Fitting a nanobody to a cold-shock protein

The surface this nanobody covers, on a cold-shock protein from Ideonella sakaiensis, is a stretch of strands and adjoining loops where aromatic and aliphatic side chains lie among several arginines.

Target sequence: MTMPSDRLVANELQQGTVARLNPGAGFGYVRDAEGRHSYIFVIGRALKHSQARTLTVGKAVRFRVSGQGRVDELVVA

Starting nanobody: QVQLVESGGGLVQAGGSLRLSCAASGFTFSLAIMYWYRQAPGKEREWVAAIDIGDGITRYADSVKGRFTISRDNAKNTVYLQMNSLKPEDTAVYYCNVDVPLRGGDVEEYWGQGTQVTVSA

This is the structural model for those sequences.
Amino acid sequence: MTMPSDRLVANELQQGTVARLNPGAGFGYVRDAEGRHSYIFVIGRALKHSQARTLTVGKAVRFRVSGQGRVDELVVA
Amino acid sequence: QVQLVESGGGLVQAGGSLRLSCAASGFTFSLAIMYWYRQAPGKEREWVAAIDIGDGITRYADSVKGRFTISRDNAKNTVYLQMNSLKPEDTAVYYCNVDVPLRGGDVEEYWGQGTQVTVSA
């Protein structure tokens, strides 16, 4: 009998990819690594500290989702 | 089934106002980003305005900034475009557009049928 495994609870940035991007409007979606969900992120507002980088659809990123289900940090991987 | 239905277009004199509506159904409204686009004859479709439905953040193309206002009514699943100080160059078919996150993390784009706005000199 194997020991019970803990579910990984992400207290840190999680892996993802940019799934949708509208650079003119400054909105996009990031898809989590398991491919279960995509989350809204906002360029130039909620992610100001991480906005130094150029994003494209398919780009590997790391991100954090707040308790409100929104991306509060996004960094190019 | 995702549906977007635009209304409120029509003929208006330069300097006038119109309010467009986009009634939405078939997806979780509060988790969406919704957009207005427009297409004039012989031109490519261009982005006009966007709203993050959940937190109300808005964005505008430079050509409409200060004249157009995008808003939403979450109780009615509806997005609006208030167009003031209209100019003949605003003449176009206006489209409502949404990005919808699907199962498996894909995001799919949907368009409404469009509503004609005509601004006479």
């Amino acid at each position: 009998m194997t020991m019970p495994s803990d579910r990984l609870v992400a207290n840190e940035l999680q892996q993802g990819t940019v799934a949708r991007l509208n650079p003119g409007a400054g909105f996009g979606y990031v898809r989590d690594a398991e491919g279960r969900h995509s989350y809204i992120f906002v360029i130039g507002r909620a992610l100001k500290h991480s906005q130094a980088r150029t994003l494209t659809v398919g780009k590997a990123v790391r991100f954090r989702v707040s308790g409100q289900g929104r991306v509060d940090e996004l960094v190019v991987a | 089934q995702v549906q977007l239905v635009e209304s409120g277009g029509g003929l208006v004199q330069a300097g006038g106002s119109l309010r467009l509506s986009c009634a939405a159904s078939g997806f979780t409204f509060s988790l969406a980003i919704m957009y207005w686009y427009r297409q004039a004859p012989g031109k490519e479709r261009e982005w006009v305005a966007a709203i993050d439905i959940g937190d109300g953040i808005t964005r505008y193309a430079d050509s409409v900034k200060g004249r157009f206002t995008i808003s939403r009514d979450n109780a009615k699943n509806t997005v609006y475009l208030q167009m003031n100080s209209l100019k003949p160059e605003d003449t176009a078919v206006y489209y409502c557009n949404v990005d919808v996150p699907l199962r498996g993390g894909d995001v799919e784009e949907y368009w409404g049928q469009g509503t004609q706005v005509t601004v006479s000199a």

Numbering runs sequentially along each chain, without an antibody scheme. The target's strands present F27, Y29 and I40, along with R20, N22 and R31, while its loops supply A25, R45 and R70. Every structure and outcome here comes from computation, and none has been measured.

True or false: D55E would boost the binder's predicted affinity for the target?

Result: False; predicted affinity stays about level. In the binder's CDR2, D55 rests against target R70 and forms a salt bridge with it. The longer glutamate pairs with target R45 instead, plausibly an even trade. We keep the starting design.

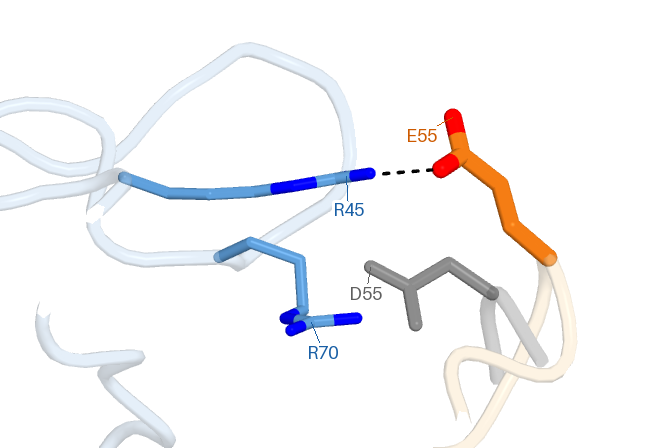
D55E near target R45 and R70, with the old side chain gray, the new one orange and target residues blue. These views use one predicted model apiece and draw its polar contacts as dashes; some don't hold up in repeat predictions, and the text doesn't count them.

Is D52L tolerated without loss of predicted affinity?

Result: Yes, and the prediction even improves. This CDR2 position gives up a salt bridge to target R70, keeps its contact with target F27 and now reaches target I40. Covering those nonpolar side chains with leucine seems worth more than the charge pair. This variant becomes the best design so far.

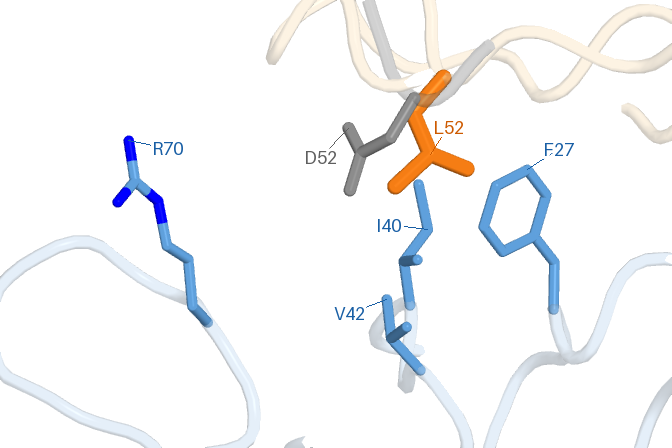
D52L beside target F27, I40, V42 and R70.

If we swap in I51P, does the modelled binder hold the target any differently?

Result: Yes, it is predicted to lose much of its hold. Either side chain only grazes target F27, so direct contact explains little. Proline restricts the backbone and lacks an amide hydrogen, which may strain CDR2. We keep isoleucine.

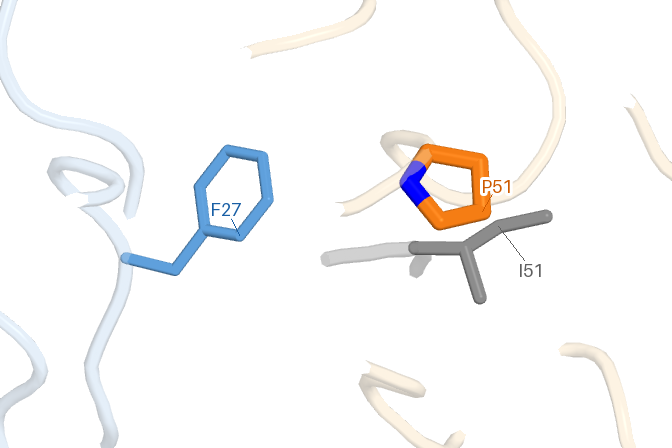
I51P near target F27.

True or false: R59E would raise computed affinity?

Result: False; computed affinity falls sharply. In CDR2, R59 lies against target A25 and F27, close to the like charge of target R45. Glutamate removes that apparent repulsion but no longer touches A25. Matching charges is evidently an incomplete guide here, and arginine stays.

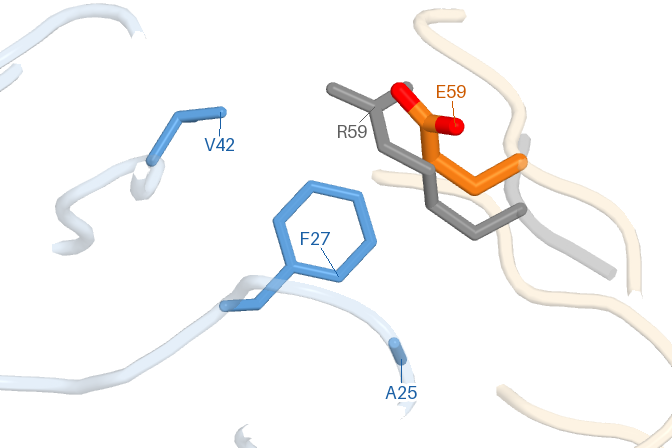
R59E with target A25, F27 and V42.

Can the binder take L31N/L52I without losing predicted affinity?

Result: Yes, and its predicted affinity rises. In CDR1, asparagine preserves leucine's backbone hydrogen bond to target Y29. Isoleucine still covers target F27 and I40, and binder D55 gains packing against target R70. Its branching may fit better, but we cannot separate the two replacements. Both enter the best design so far.

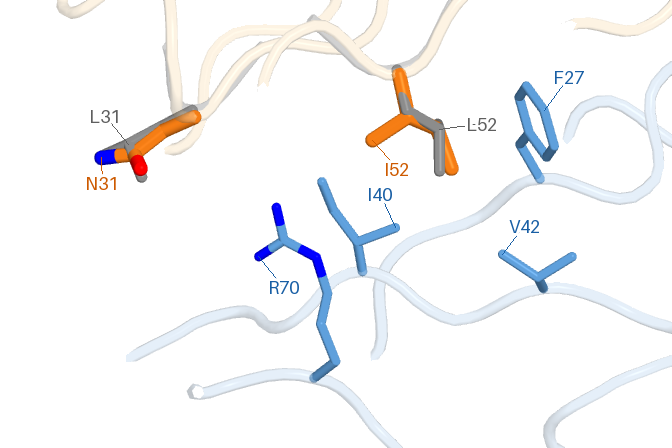
L31N/L52I with target F27, I40, V42 and R70.

Does swapping in V100I change the modelled hold?

Result: Not really; the prediction is much as before. Neither residue at this CDR3 position makes lasting contact with the target. Binder I33 gains a backbone hydrogen bond to target Y29, without evident benefit. Valine remains.

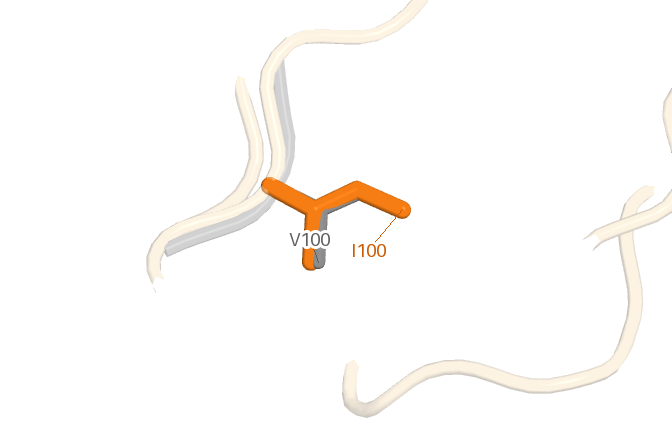
V100I, with no target residue near enough to draw.

True or false: I33F/V107L would strengthen predicted binding?

Result: False; predicted binding is far weaker. In CDR1, phenylalanine keeps isoleucine's contacts with target F27, Y29 and I40 and adds G28. In CDR3, leucine stays on target R20 and Y29 and adds a backbone hydrogen bond to R20. However, binder N31 loses its backbone bond to target Y29. The ring may crowd CDR1, though either replacement could be responsible. We take neither.

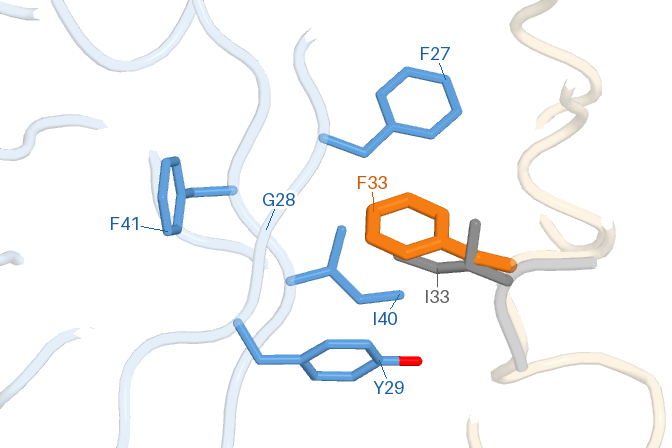
I33F among target F27, G28, Y29, I40 and F41.

Is R59M tolerated without loss of computed affinity?

Result: No, the computed loss is large. Methionine touches target A25 and F27 just as arginine does, so the contacts leave this unexplained. Since glutamate also fares badly, arginine's reach or its hydrogen-bonding tip may matter. We retain R59.

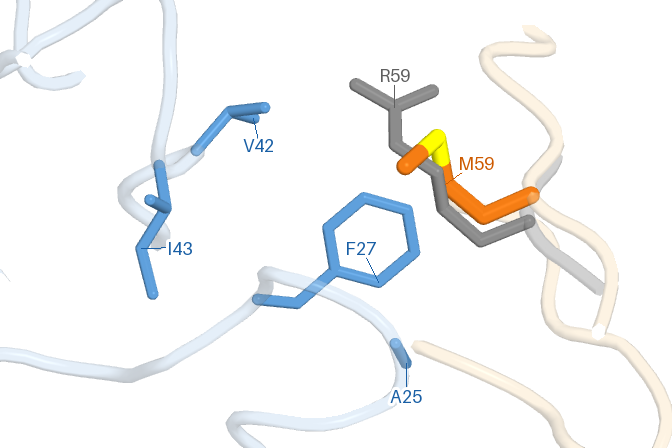
R59M beside target A25, F27, V42 and I43.

With I52M swapped in, is the binder expected to hold on differently?

Result: Yes, its predicted hold weakens. Methionine still meets target F27 and I40, but binder D55 loses its packing against target R70. A flexible, unbranched chain may fill this space less snugly. Isoleucine stays.

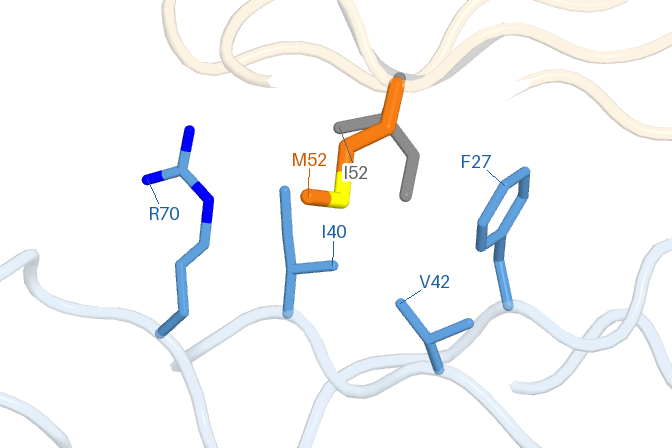
I52M with target F27, I40, V42 and R70.

True or false: D55W/G105Y would boost modelled affinity?

Result: False; modelled affinity is about unchanged. Tryptophan gives up the salt bridge to target R70 and leans on both R70 and I40. In CDR3, tyrosine adds contact with target R36 and H37, but the loop loses backbone hydrogen bonds to target G35 and R31. Gains and losses may cancel, and neither replacement is kept.

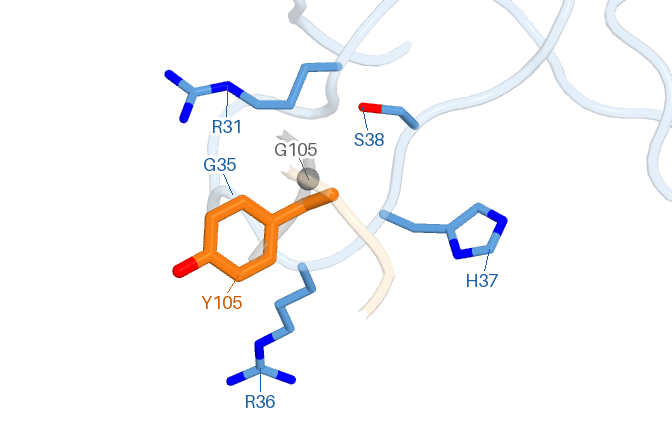
G105Y near target R31, G35, R36, H37 and S38.

Is F29S tolerated without a drop in predicted affinity?

Result: Yes, and predicted affinity goes up. Neither side chain at this CDR1 position steadily touches the target, but the neighbours respond. Binder S30 and N31 gain hydrogen bonds to target R70, and the backbone of binder I33 gains one to target Y29. The small serine may let the loop settle differently. This is now the best design so far.

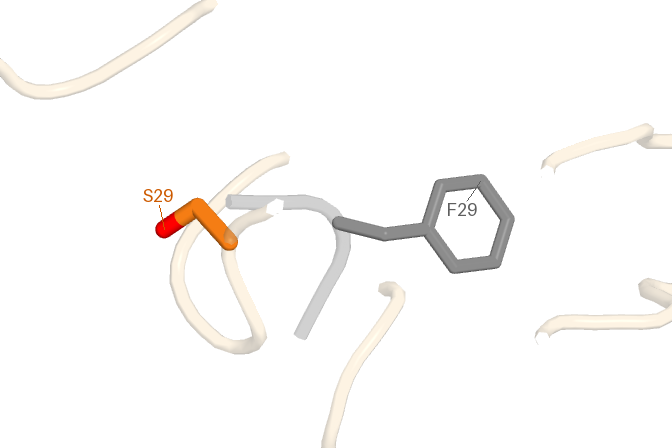
F29S, with no target residue close enough to show.

If we swap in I57D/V107Y, does the modelled hold change?

Result: Yes, the predicted hold loosens. In CDR2, I57 lies against target F27 and R45; aspartate forms a salt bridge with R45 but leaves F27. Tyrosine touches target A19 and R20, losing valine's contact with target Y29 and its backbone bond to R20. Uncovering either aromatic ring could explain the decline. We drop both replacements.

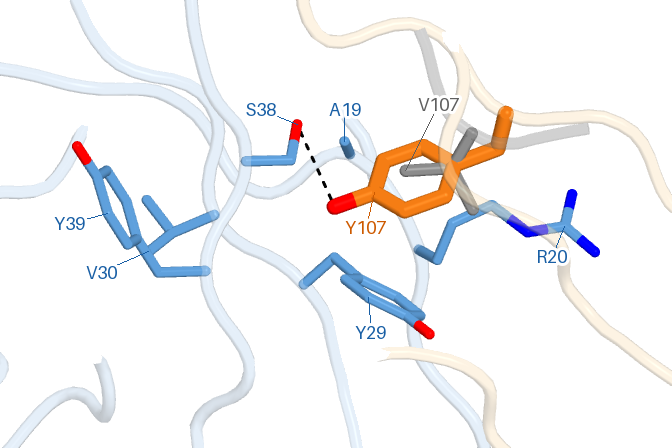
V107Y with target residues including A19, R20 and Y29.

True or false: A50V would increase computed affinity?

Result: False; computed affinity goes down. In CDR2, alanine touches target F27, and valine reaches target A25 too. Binder R59 leaves A25 and forms hydrogen bonds to the target backbone at G26 and I43. Despite those bonds, the extra bulk may be pushing arginine from a better position. Alanine stays.

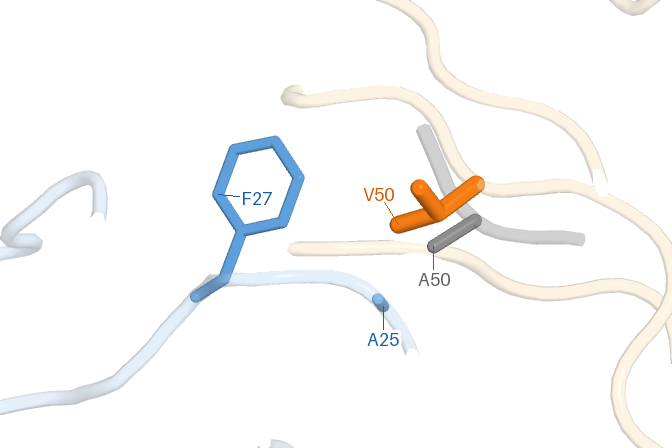
A50V beside target A25 and F27.

Can the binder accept G105Q at no cost in predicted affinity?

Result: Yes, with predicted affinity about the same. Glutamine keeps the backbone hydrogen bond to target S38 and rests against target R36, while the loop loses backbone bonds to target R36 and R31. As with tyrosine, side-chain contact seems only to offset backbone bonding. We keep glycine.

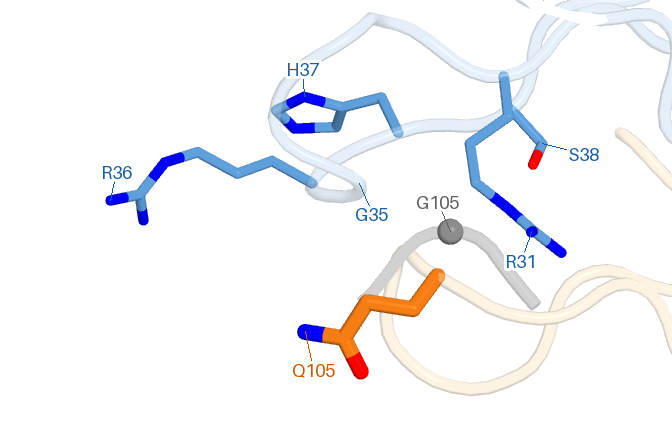
G105Q near target R31, G35, R36, H37 and S38.

Does the Y35F/I52V variant hold the target any differently in the model?

Result: Yes, it is predicted to hold less well. In CDR1, phenylalanine keeps tyrosine's contact with target N22 and adds A25, while valine still touches target F27 and I40. Elsewhere, binder I57 slips off target R45, binder R59 off target A25, and binder G105 loses its backbone bond to target R36. Trimming either side chain might shift the fit. Neither replacement is carried forward.

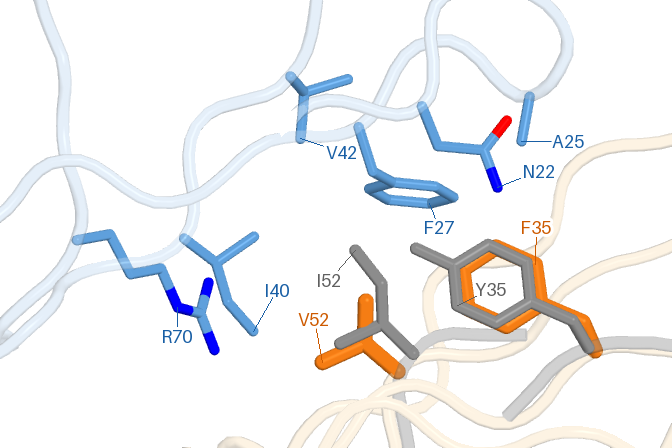
Y35F/I52V with target N22, A25, F27, I40, V42 and R70.

True or false: Y35V/V107Q would improve predicted affinity?

Result: False; predicted affinity drops steeply. Valine touches target F27 in place of N22. Glutamine stays on target Y29 and adds a hydrogen bond to target S38, but keeps only its backbone bond to target R20. Binder I33 loses its backbone bond to target Y29, and binder P101 leaves that ring. New polar contacts apparently fail to repay these losses, though the blame cannot be divided. We keep neither replacement.

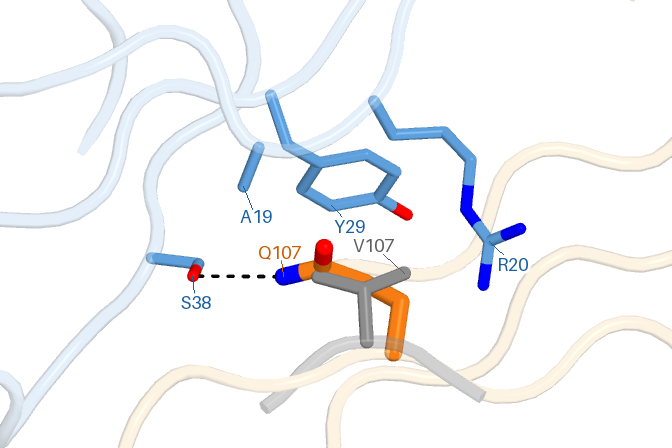
V107Q near target A19, R20, Y29 and S38.

The best design overall carries F29S/L31N/D52I. It is predicted to bind far better than the start, and its interface is modelled with confidence.

Final nanobody: QVQLVESGGGLVQAGGSLRLSCAASGFTSSNAIMYWYRQAPGKEREWVAAIIIGDGITRYADSVKGRFTISRDNAKNTVYLQMNSLKPEDTAVYYCNVDVPLRGGDVEEYWGQGTQVTVSA

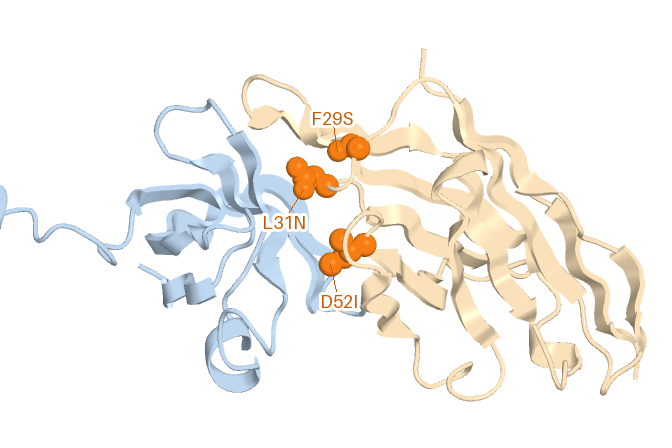
The final complex, with the target pale blue, the binder pale orange and side chains that differ from the start as orange spheres.

What, then, does this target want? The predictions favor compact nonpolar side chains over target F27, Y29 and I40, supplied by binder I33, A50, I52, I57, P101 and V107. The clearest case is binder position 52, where leucine or isoleucine suits the surface. Around that core, binder D99, D106 and D55 pair with target R20, R31 and R70 respectively, although D55 appears replaceable, and binder Y35, Y37 and W47 meet target N22. The predictions also favor arginine at binder position 59 and serine at 29, away from direct contact.

On the binder, they argue against proline at 51, valine at 50, methionine at 52, and glutamate or methionine at 59, while extra bulk at 105 brings no evident gain. With less certainty, because the replacements come in pairs, they also discourage enlarging I33, trimming Y35 or I52, charging I57 and replacing V107.